Mutating a minibinder against Mini-ribonuclease 3

The surface covered by this binder, on Mini-ribonuclease 3 from Coprobacillaceae, was a stretch of helices and loops where hydrophobic side chains lay among charged and polar ones.

Target sequence: MRPELINAGVLAYLGDSVLEVMVRDYLVKESELVKPNDFQKEAIKYVSASFHARFMHDMISEGFFTETEVGIYKRGRNTKGGKNESLEHMHSTGFEAIIGTLYLQKDYERLKIIFDRYKKYVSDK

Starting minibinder, 83 residues: QEEDFLEVARAIMDAWIEDDAEDLKQIPREELEGFIEEEIEVFSSYIRNKYLKNGKISREDYDELIAAAEAKFKEALREAQAQ

Structure prediction before any mutation:
């Protein structure tokens, strides 16, 4: 798959759903929650644009992402949104573009590495 | 060996500058300065962690690259503010 031939907003569109599935899968398998509403409340932290933005800032700074992944992130960040779209949503779209790209490429090992780091990042905050 | 890695780091700088110039077109005016300041910080840390700490580029080359990057990021900011 050649993700550079796919609109980065479309990659982020896919990545949004993939991330949601990974979050829900994690909570169902590893939490002690029971009621559907409790799962939804807990998931909010993991899907927030502010956590996506902060995660991307810190992890890029640390060199966690590859040059290719940073490029994908910047393409996703640069997709056209509505007027006055927040910086947080721009960064979140970039994060989701990485997730969507890796899913489309079937690179599940890298997705797991990124998601494991993200889980730790959210829980440590 | 150092020259090869410095060329790579400079190419990364140029790519980041080009990408940021496109982002600046859609960022609210009041957030432009903050965005560029953050980008300079992130770029500097990224190059430090990937190239300086492991000795792929010298401290001297790192300092020169970061100074050049700051100048280019600020130029991109000024151009965006003029639009």
């Amino acid at each position: 798959m050649r993700p550079e031939l796919i609109n980065a907003g479309v990659l982020a569109y896919l990545g949004d759903s993939v991330l949601e599935v990974m979050v829900r899968d994690y909570l169902v398998k590893e939490s002690e929650l029971v009621k559907p509403n409790d799962f939804q409340k807990e998931a909010i932290k993991y899907v927030s644009a502010s956590f996506h933005a902060r995660f991307m800032h810190d992890m890029i700074s640390e060199g966690f992402f590859t040059e290719t992944e940073v490029g994908i992130y910047k393409r996703g960040r640069n997709t056209k949104g509505g007027k006055n779209e927040s910086l947080e949503h721009m960064h979140s779209t970039g994060f989701e573009a990485i997730i969507g790209t890796l899913y489309l490429q079937k690179d599940y090992e890298r997705l797991k590495i990124i998601f494991d780091r993200y889980k730790k990042y959210v829980s440590d905050k | 060996q150092e020259e090869d890695f410095l060329e790579v780091a400079r190419a990364i700088m140029d790519a980041w500058i080009e990408d940021d110039a496109e982002d600046l077109k859609q960022i609210p005016r009041e957030e432009l300065e903050g965005f560029i300041e953050e980008e300079i910080e992130v770029f500097s840390s990224y190059i430090r962690n990937k190239y300086l700490k492991n000795g792929k580029i010298s401290r001297e080359d790192y300092d020169e690259l970061i100074a050049a990057a700051e100048a280019k990021f600020k130029e991109a900011l000024r151009e965006a503010q003029a639009q």

At the start, helices 1 and 2 of the binder made nearly all the contacts, spanning the target from Ile60, Glu67 and Val70, across the basic pair Lys74 and Arg77, to Leu87 and Met90. All structures and outcomes here were predicted by a model, and none was measured in a lab. Each mutant was made from, and compared with, the baseline, meaning the best design up to that point.

1. Q26T and F35Q were made together. Gln26, in helix 1, had hydrogen bonded to the backbone of target Arg77 and Asn78 and touched Met90, while Phe35, in helix 2, had rested against target Arg77 and Leu87. By the model, this mutant was far less likely to bind, and it could not be placed reliably on the target. Losing the glutamine's reach, the aromatic packing or both may have been responsible.

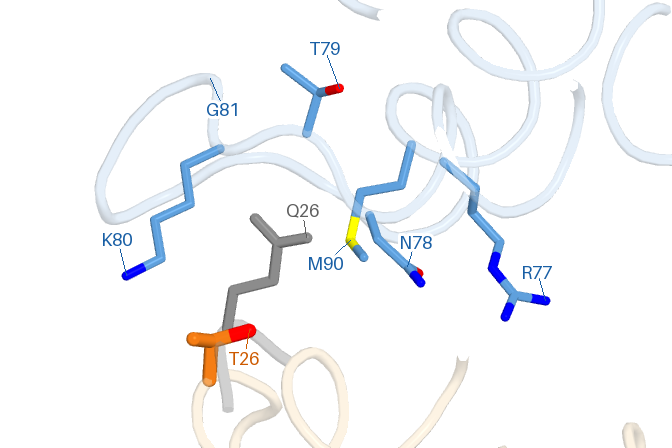
Q26T near target Arg77, Asn78 and Met90, with the old side chain in gray, the new one in orange and target residues in blue. Dashes in these pictures mark polar contacts in a single prediction; the description keeps to bonds found in a majority of the models.

2. I12F replaced a helix 1 isoleucine that had touched target Glu67. The model rated the mutant far more likely to bind, and it became the baseline. Phe12 reached target Val70 as well as Glu67, and binder Tyr46 gained packing against Glu67 and hydrogen bonds to the backbone of target Phe65 and Glu67. The larger ring probably filled spare room and helped seat the tyrosine.

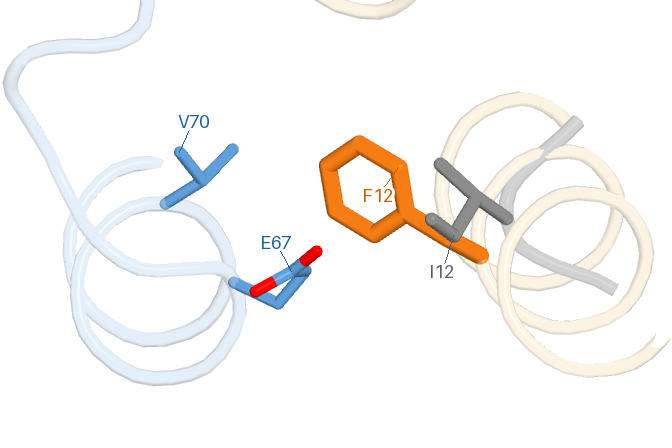
I12F beside target Glu67 and Val70.

3. Y46Q changed that helix 2 tyrosine, which had lain against target Ile60, Gly63 and Glu67 while making its backbone hydrogen bonds. Binding became far less likely in the prediction, and no dependable bound arrangement emerged. Glutamine can hydrogen bond too, so the missing feature was probably the broad, flat ring.

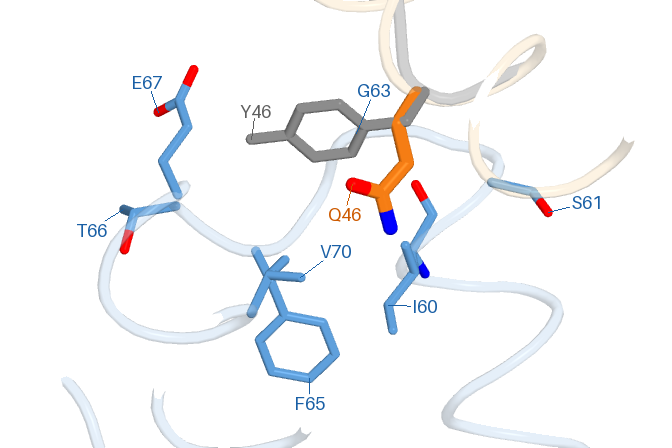
Y46Q laid onto the earlier design's pose, near target Ile60, Gly63, Phe65 and Glu67.

4. V42S and Y46L altered the same tyrosine and the valine one turn away, which had contacted target His57 and Ile60. The pair came out far less likely to bind, with the model unsure where the binder sat. Leucine may have been a poor substitute for a ring, and serine gave up hydrophobic surface, but the two effects could not be separated.

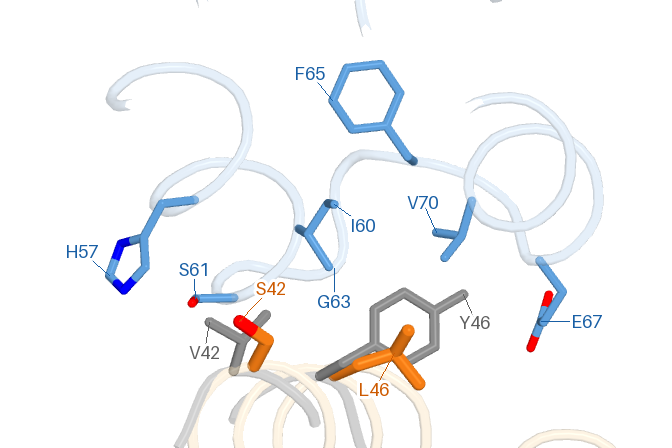
V42S and Y46L laid onto the earlier design's pose, near target His57, Ile60 and Gly63.

5. Y46F removed the hydroxyl with which Tyr46 had bonded to the target backbone, and Y51T replaced a helix 2 tyrosine hydrogen bonded to target Glu67. The modelled likelihood of binding was about the same, so the baseline stayed. Phe46 packed against target Ile60, Gly63, Glu67 and Val70, whereas Thr51 made no lasting contact. Binder Lys50 gained bonds to the target backbone, and binder Trp16 lost touch with target Ile60. The ring at position 46 seemed to matter more than its hydroxyl.

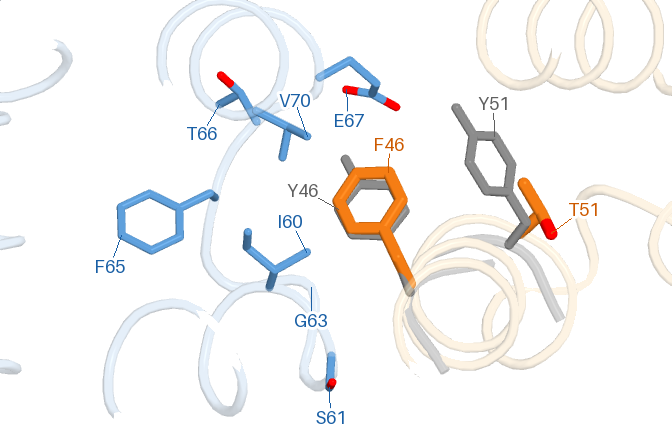
Y46F and Y51T with target Ile60, Gly63, Glu67 and Val70.

6. V8R and Q26M both fell in helix 1. Val8 had no consistent partner on the target, while Gln26 had bonded to the backbone of target Arg77 and Asn78 and touched Met90. This mutant was more likely to bind, by the model, and both mutations joined I12F in the baseline. Arg8 only grazed target Glu67, Met26 leaned on target Asn78, and binder Lys50 gained a bond to the backbone of target Gly63. Attraction between arginine and glutamate may have helped, though this mutant alone could not assign the credit.

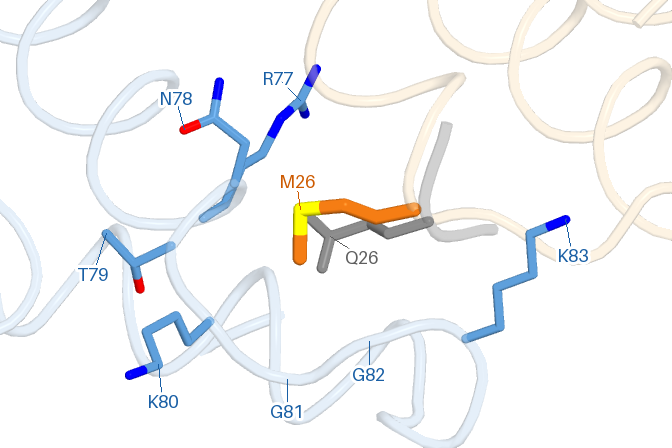
Q26M beside target Arg77, Asn78 and the residues that follow them.

7. D23S removed a helix 1 salt bridge to target Arg77, and Y46R put a charge where the tyrosine had met target Ile60, Gly63, Glu67 and Val70. The model found binding far less likely and offered no trustworthy placement. Arginine on that partly hydrophobic patch was the likelier culprit, given the earlier losses of the ring, although D23S may have contributed.

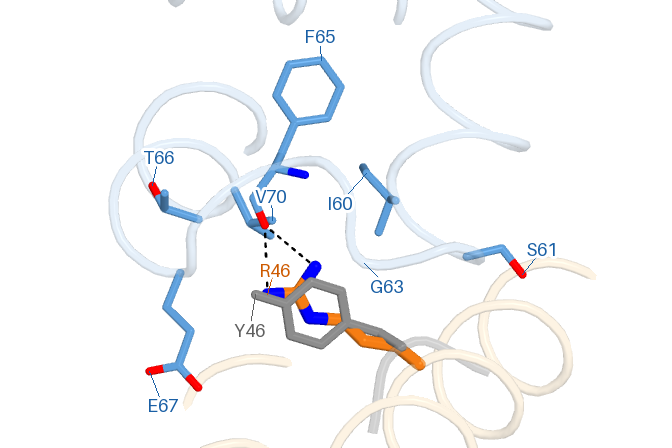
Y46R among target Ile60, Gly63, Glu67 and Val70.

8. E31L and E39D changed two helix 2 glutamates. Glu31 had just brushed target Leu87, and Glu39 had formed salt bridges with target Lys74 and Arg77. The result was predicted to be less likely to bind. Yet Leu31 packed against Leu87 and Asp39 kept both bridges, so the contacts did not explain the drop. The shorter aspartate may have reached its partners with poorer geometry.

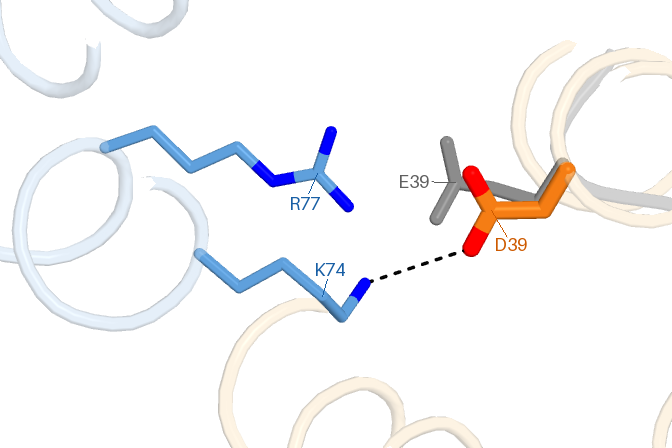
E39D facing target Lys74 and Arg77.

9. E38L and Y51H each replaced a hydrogen bonding residue in helix 2, Glu38 having paired with target His57 and Tyr51 with target Glu67. Together they left the design far less likely to bind, according to the model. Leu38 still touched His57 but could not bond to it, and His51 scarcely reached Glu67. Since mutant 5 had tolerated losing Tyr51, suspicion fell more on E38L, though histidine could have carried its own cost.

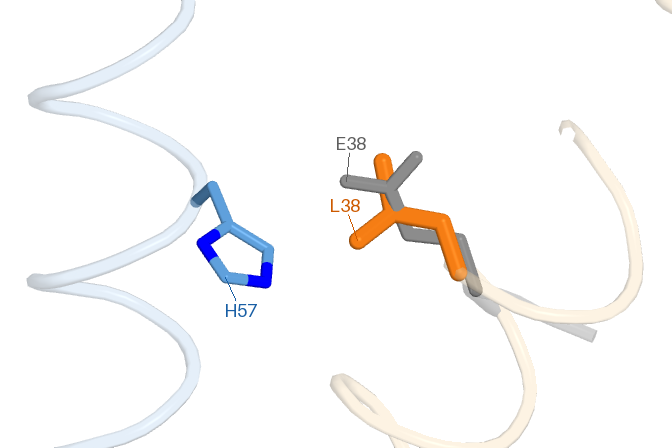
E38L next to target His57.

10. W16D swapped out a helix 1 tryptophan that had spanned target Ile60, Val70 and Lys74. The computed chance of binding fell steeply. Asp16 formed a salt bridge with Lys74 but left the two hydrophobic residues behind, and binder Val42 lost contact with target His57. An extra charge pair apparently could not repay the loss of so much nonpolar packing.

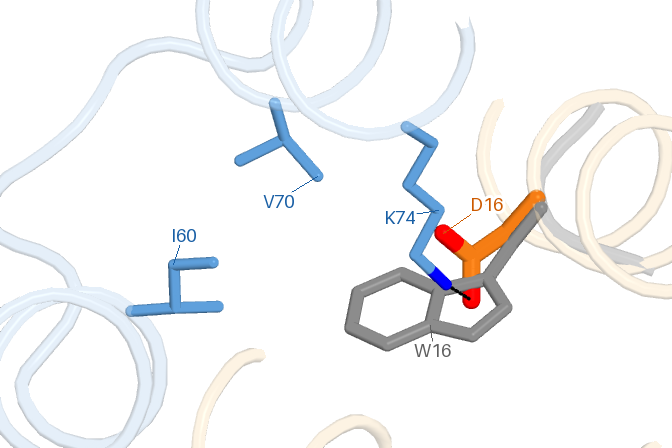
W16D with target Ile60, Val70 and Lys74.

11. S45K lengthened a helix 2 residue that had sat against target Ser61. The model judged this mutant about as likely to bind as the baseline, and it was not kept. Lys45 touched the same serine and found no new partner, so its charged tip probably pointed into solvent.

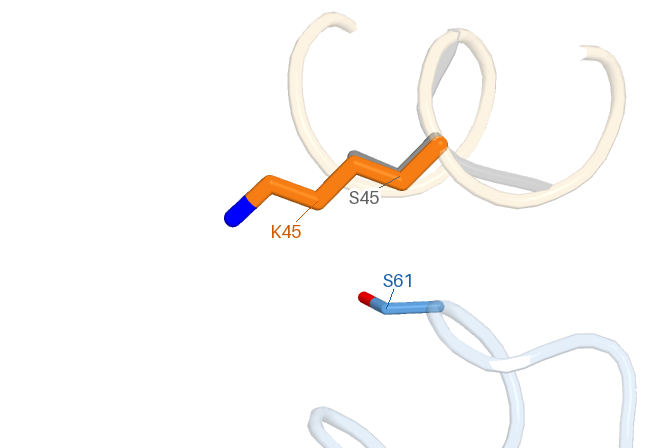
S45K beside target Ser61.

12. M26Q restored the original glutamine in place of the methionine resting on target Asn78. Predicted binding was neither clearly more nor less likely, and Met26 stayed. Gln26 bonded to the backbone of target Asn78 and packed against Asn78 and Met90. Because undoing Q26M cost so little, V8R was probably the main source of the gain in mutant 6, despite its faint contact.

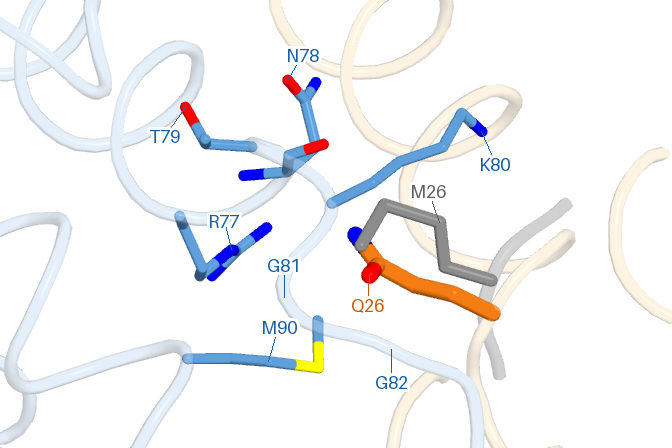
M26Q near target Arg77, Asn78 and Met90.

13. F12M exchanged the ring lying on target Glu67 and Val70 for a flexible chain. By the model, that made binding less likely. Met12 kept both contacts, but binder Tyr46 no longer packed against Glu67, and new contacts from binder Met26 and Pro28 to target Asn84 did not make up the difference. A rigid ring may have supported Tyr46 better.

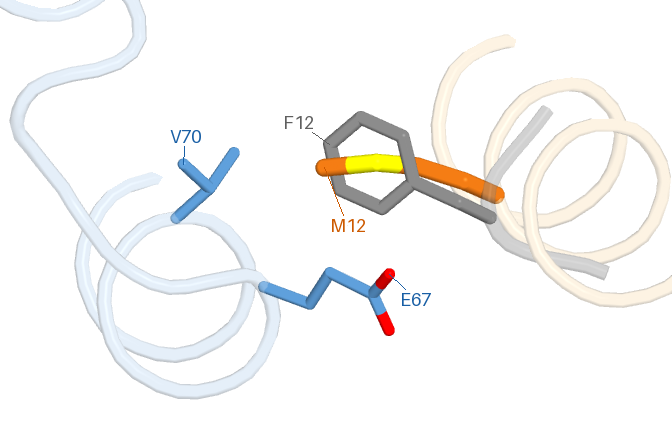
F12M against target Glu67 and Val70.

14. Y46F, this time alone, took the hydroxyl from the tyrosine bonded to the backbone of target Phe65 and Glu67. The prediction showed essentially no change in the likelihood of binding, and Tyr46 was retained. Phe46 lacked those bonds but still covered target Ile60, Gly63 and Glu67, which strengthened the case that aromatic packing was this position's main job.

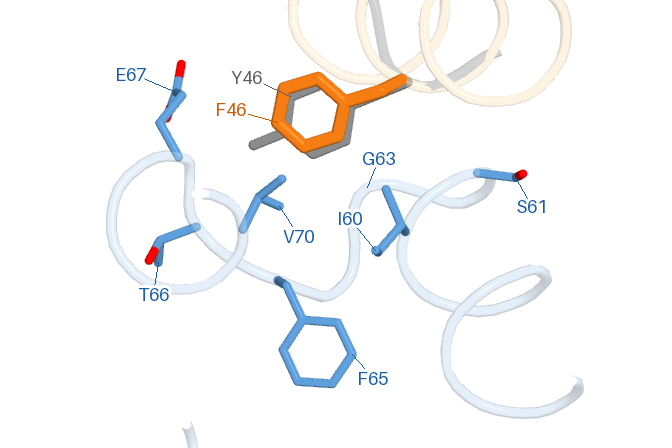
Y46F among target Ile60, Gly63, Phe65 and Glu67.

15. F12Y added a hydroxyl to the helix 1 ring that contacted target Glu67 and Val70. The mutant was far less likely to bind in the model's estimate. Tyr12 lost Val70, and binder Tyr46 lost both its backbone hydrogen bonds and its packing against Glu67, undoing what I12F had gained. As those bonds had proved dispensable, the likelier trouble was a hydroxyl that did not fit and disturbed the seating of both rings.

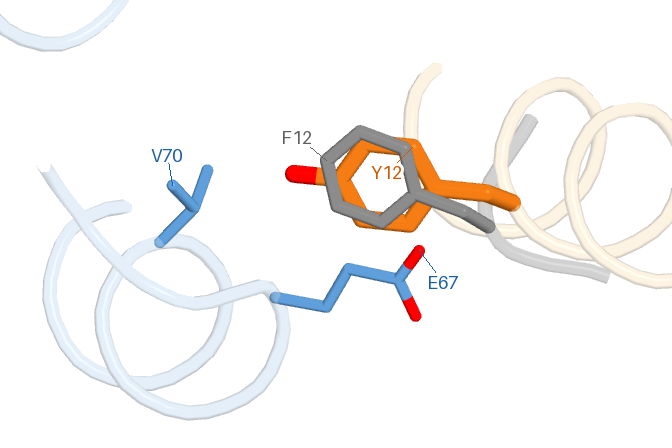
F12Y beside target Glu67 and Val70.

16. D23T replaced the helix 1 aspartate that had packed against target Arg77 and formed a salt bridge with it. The model considered this mutant more likely to bind, making it the new baseline. Thr23 kept the packing and hydrogen bonded to both Arg77 and Asn78 of the target, while the backbone of binder Asp19 gained a bond to Asn78. With binder Asp20 and Glu39 already pairing with Arg77, a neutral link to Asn78 may have been worth more than another acid.

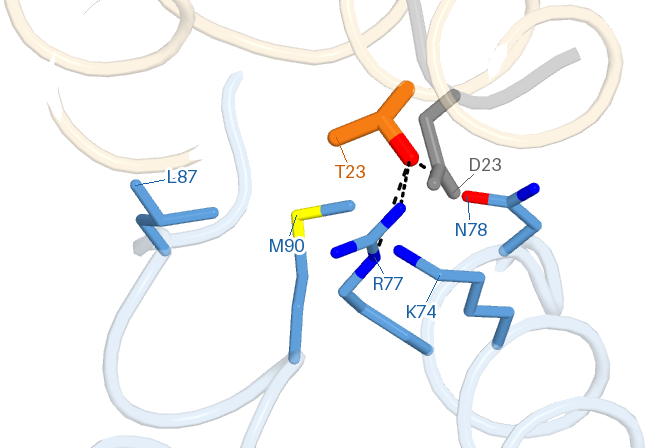
D23T near target Lys74, Arg77 and Asn78.

17. V42I and S45K enlarged two helix 2 residues, the valine that had touched target His57 and Ile60 and the serine that had touched target Ser61. Modelled binding remained about as likely as before, so neither was adopted. Ile42 and Lys45 kept the same partners, suggesting room for these larger side chains but little to gain from them.

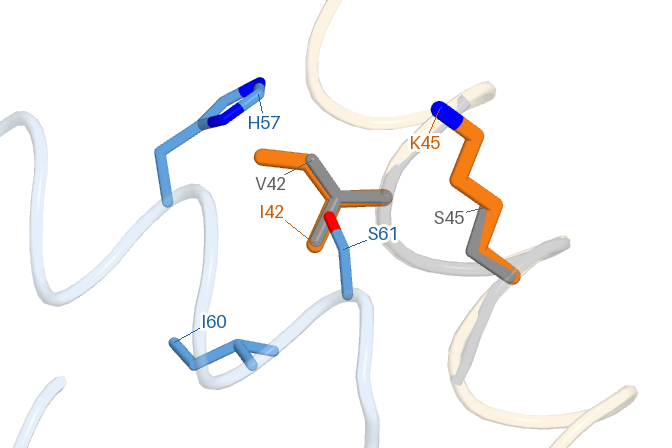
V42I and S45K with target His57, Ile60 and Ser61.

18. S45T added a methyl group to the serine opposite target Ser61. This mutant was less likely to bind, by the model. Thr45 still met Ser61, but binder Tyr46 lost contact with target Val70. Since the longer lysine had been tolerated, branching close to the helix backbone was a more plausible cause than size.

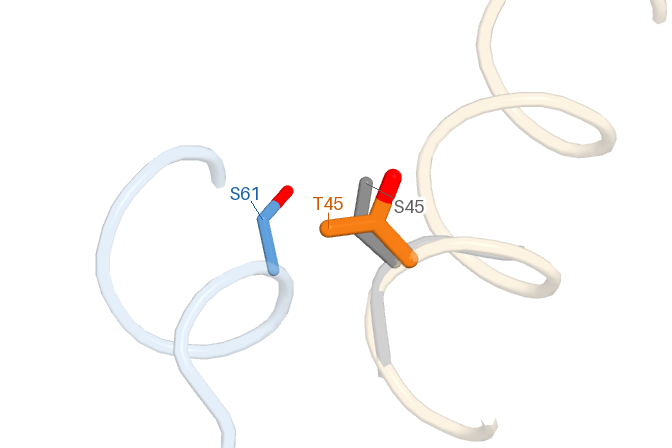
S45T next to target Ser61.

The best design overall was mutant 16, which carried V8R, I12F, D23T and Q26M. The model rated it far more likely to bind than the starting design and was confident in its interface.

Final sequence: QEEDFLERARAFMDAWIEDDAETLKMIPREELEGFIEEEIEVFSSYIRNKYLKNGKISREDYDELIAAAEAKFKEALREAQAQ

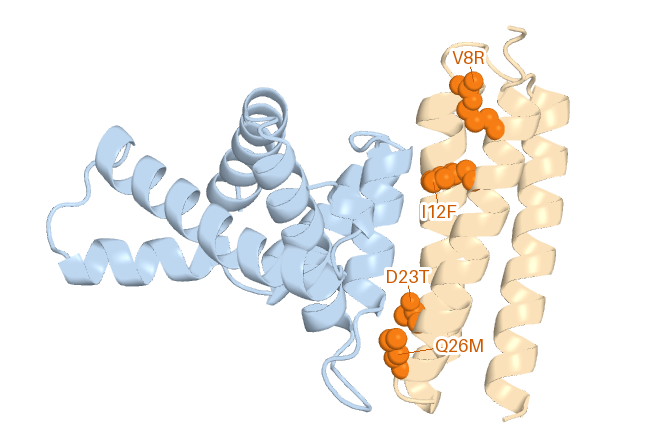
The whole final complex, with the target in pale blue, the binder in pale orange and the side chains that differ from the start as orange spheres.

Above all, the predictions favored a cluster of aromatic binder residues over target Ile60, Glu67 and Val70: phenylalanine at position 12, tryptophan at 16, and tyrosine or phenylalanine at 46. Beside it, binder Asp20 and Glu39 paired with target Lys74 and Arg77, and threonine was preferred to aspartate at 23, where it also engaged target Asn78. Arginine at binder position 8 probably helped. Binder Phe35, Glu38 and Glu39 looked worth keeping, though each was changed only alongside another residue.

There was more freedom at binder positions 26 (methionine or glutamine), 42 (valine or isoleucine) and 45 (serine or lysine). The predictions argued against giving up the ring at 12, 16 or 46, even in exchange for a salt bridge, and against two small additions, a hydroxyl on the ring at 12 and a branching methyl at 45.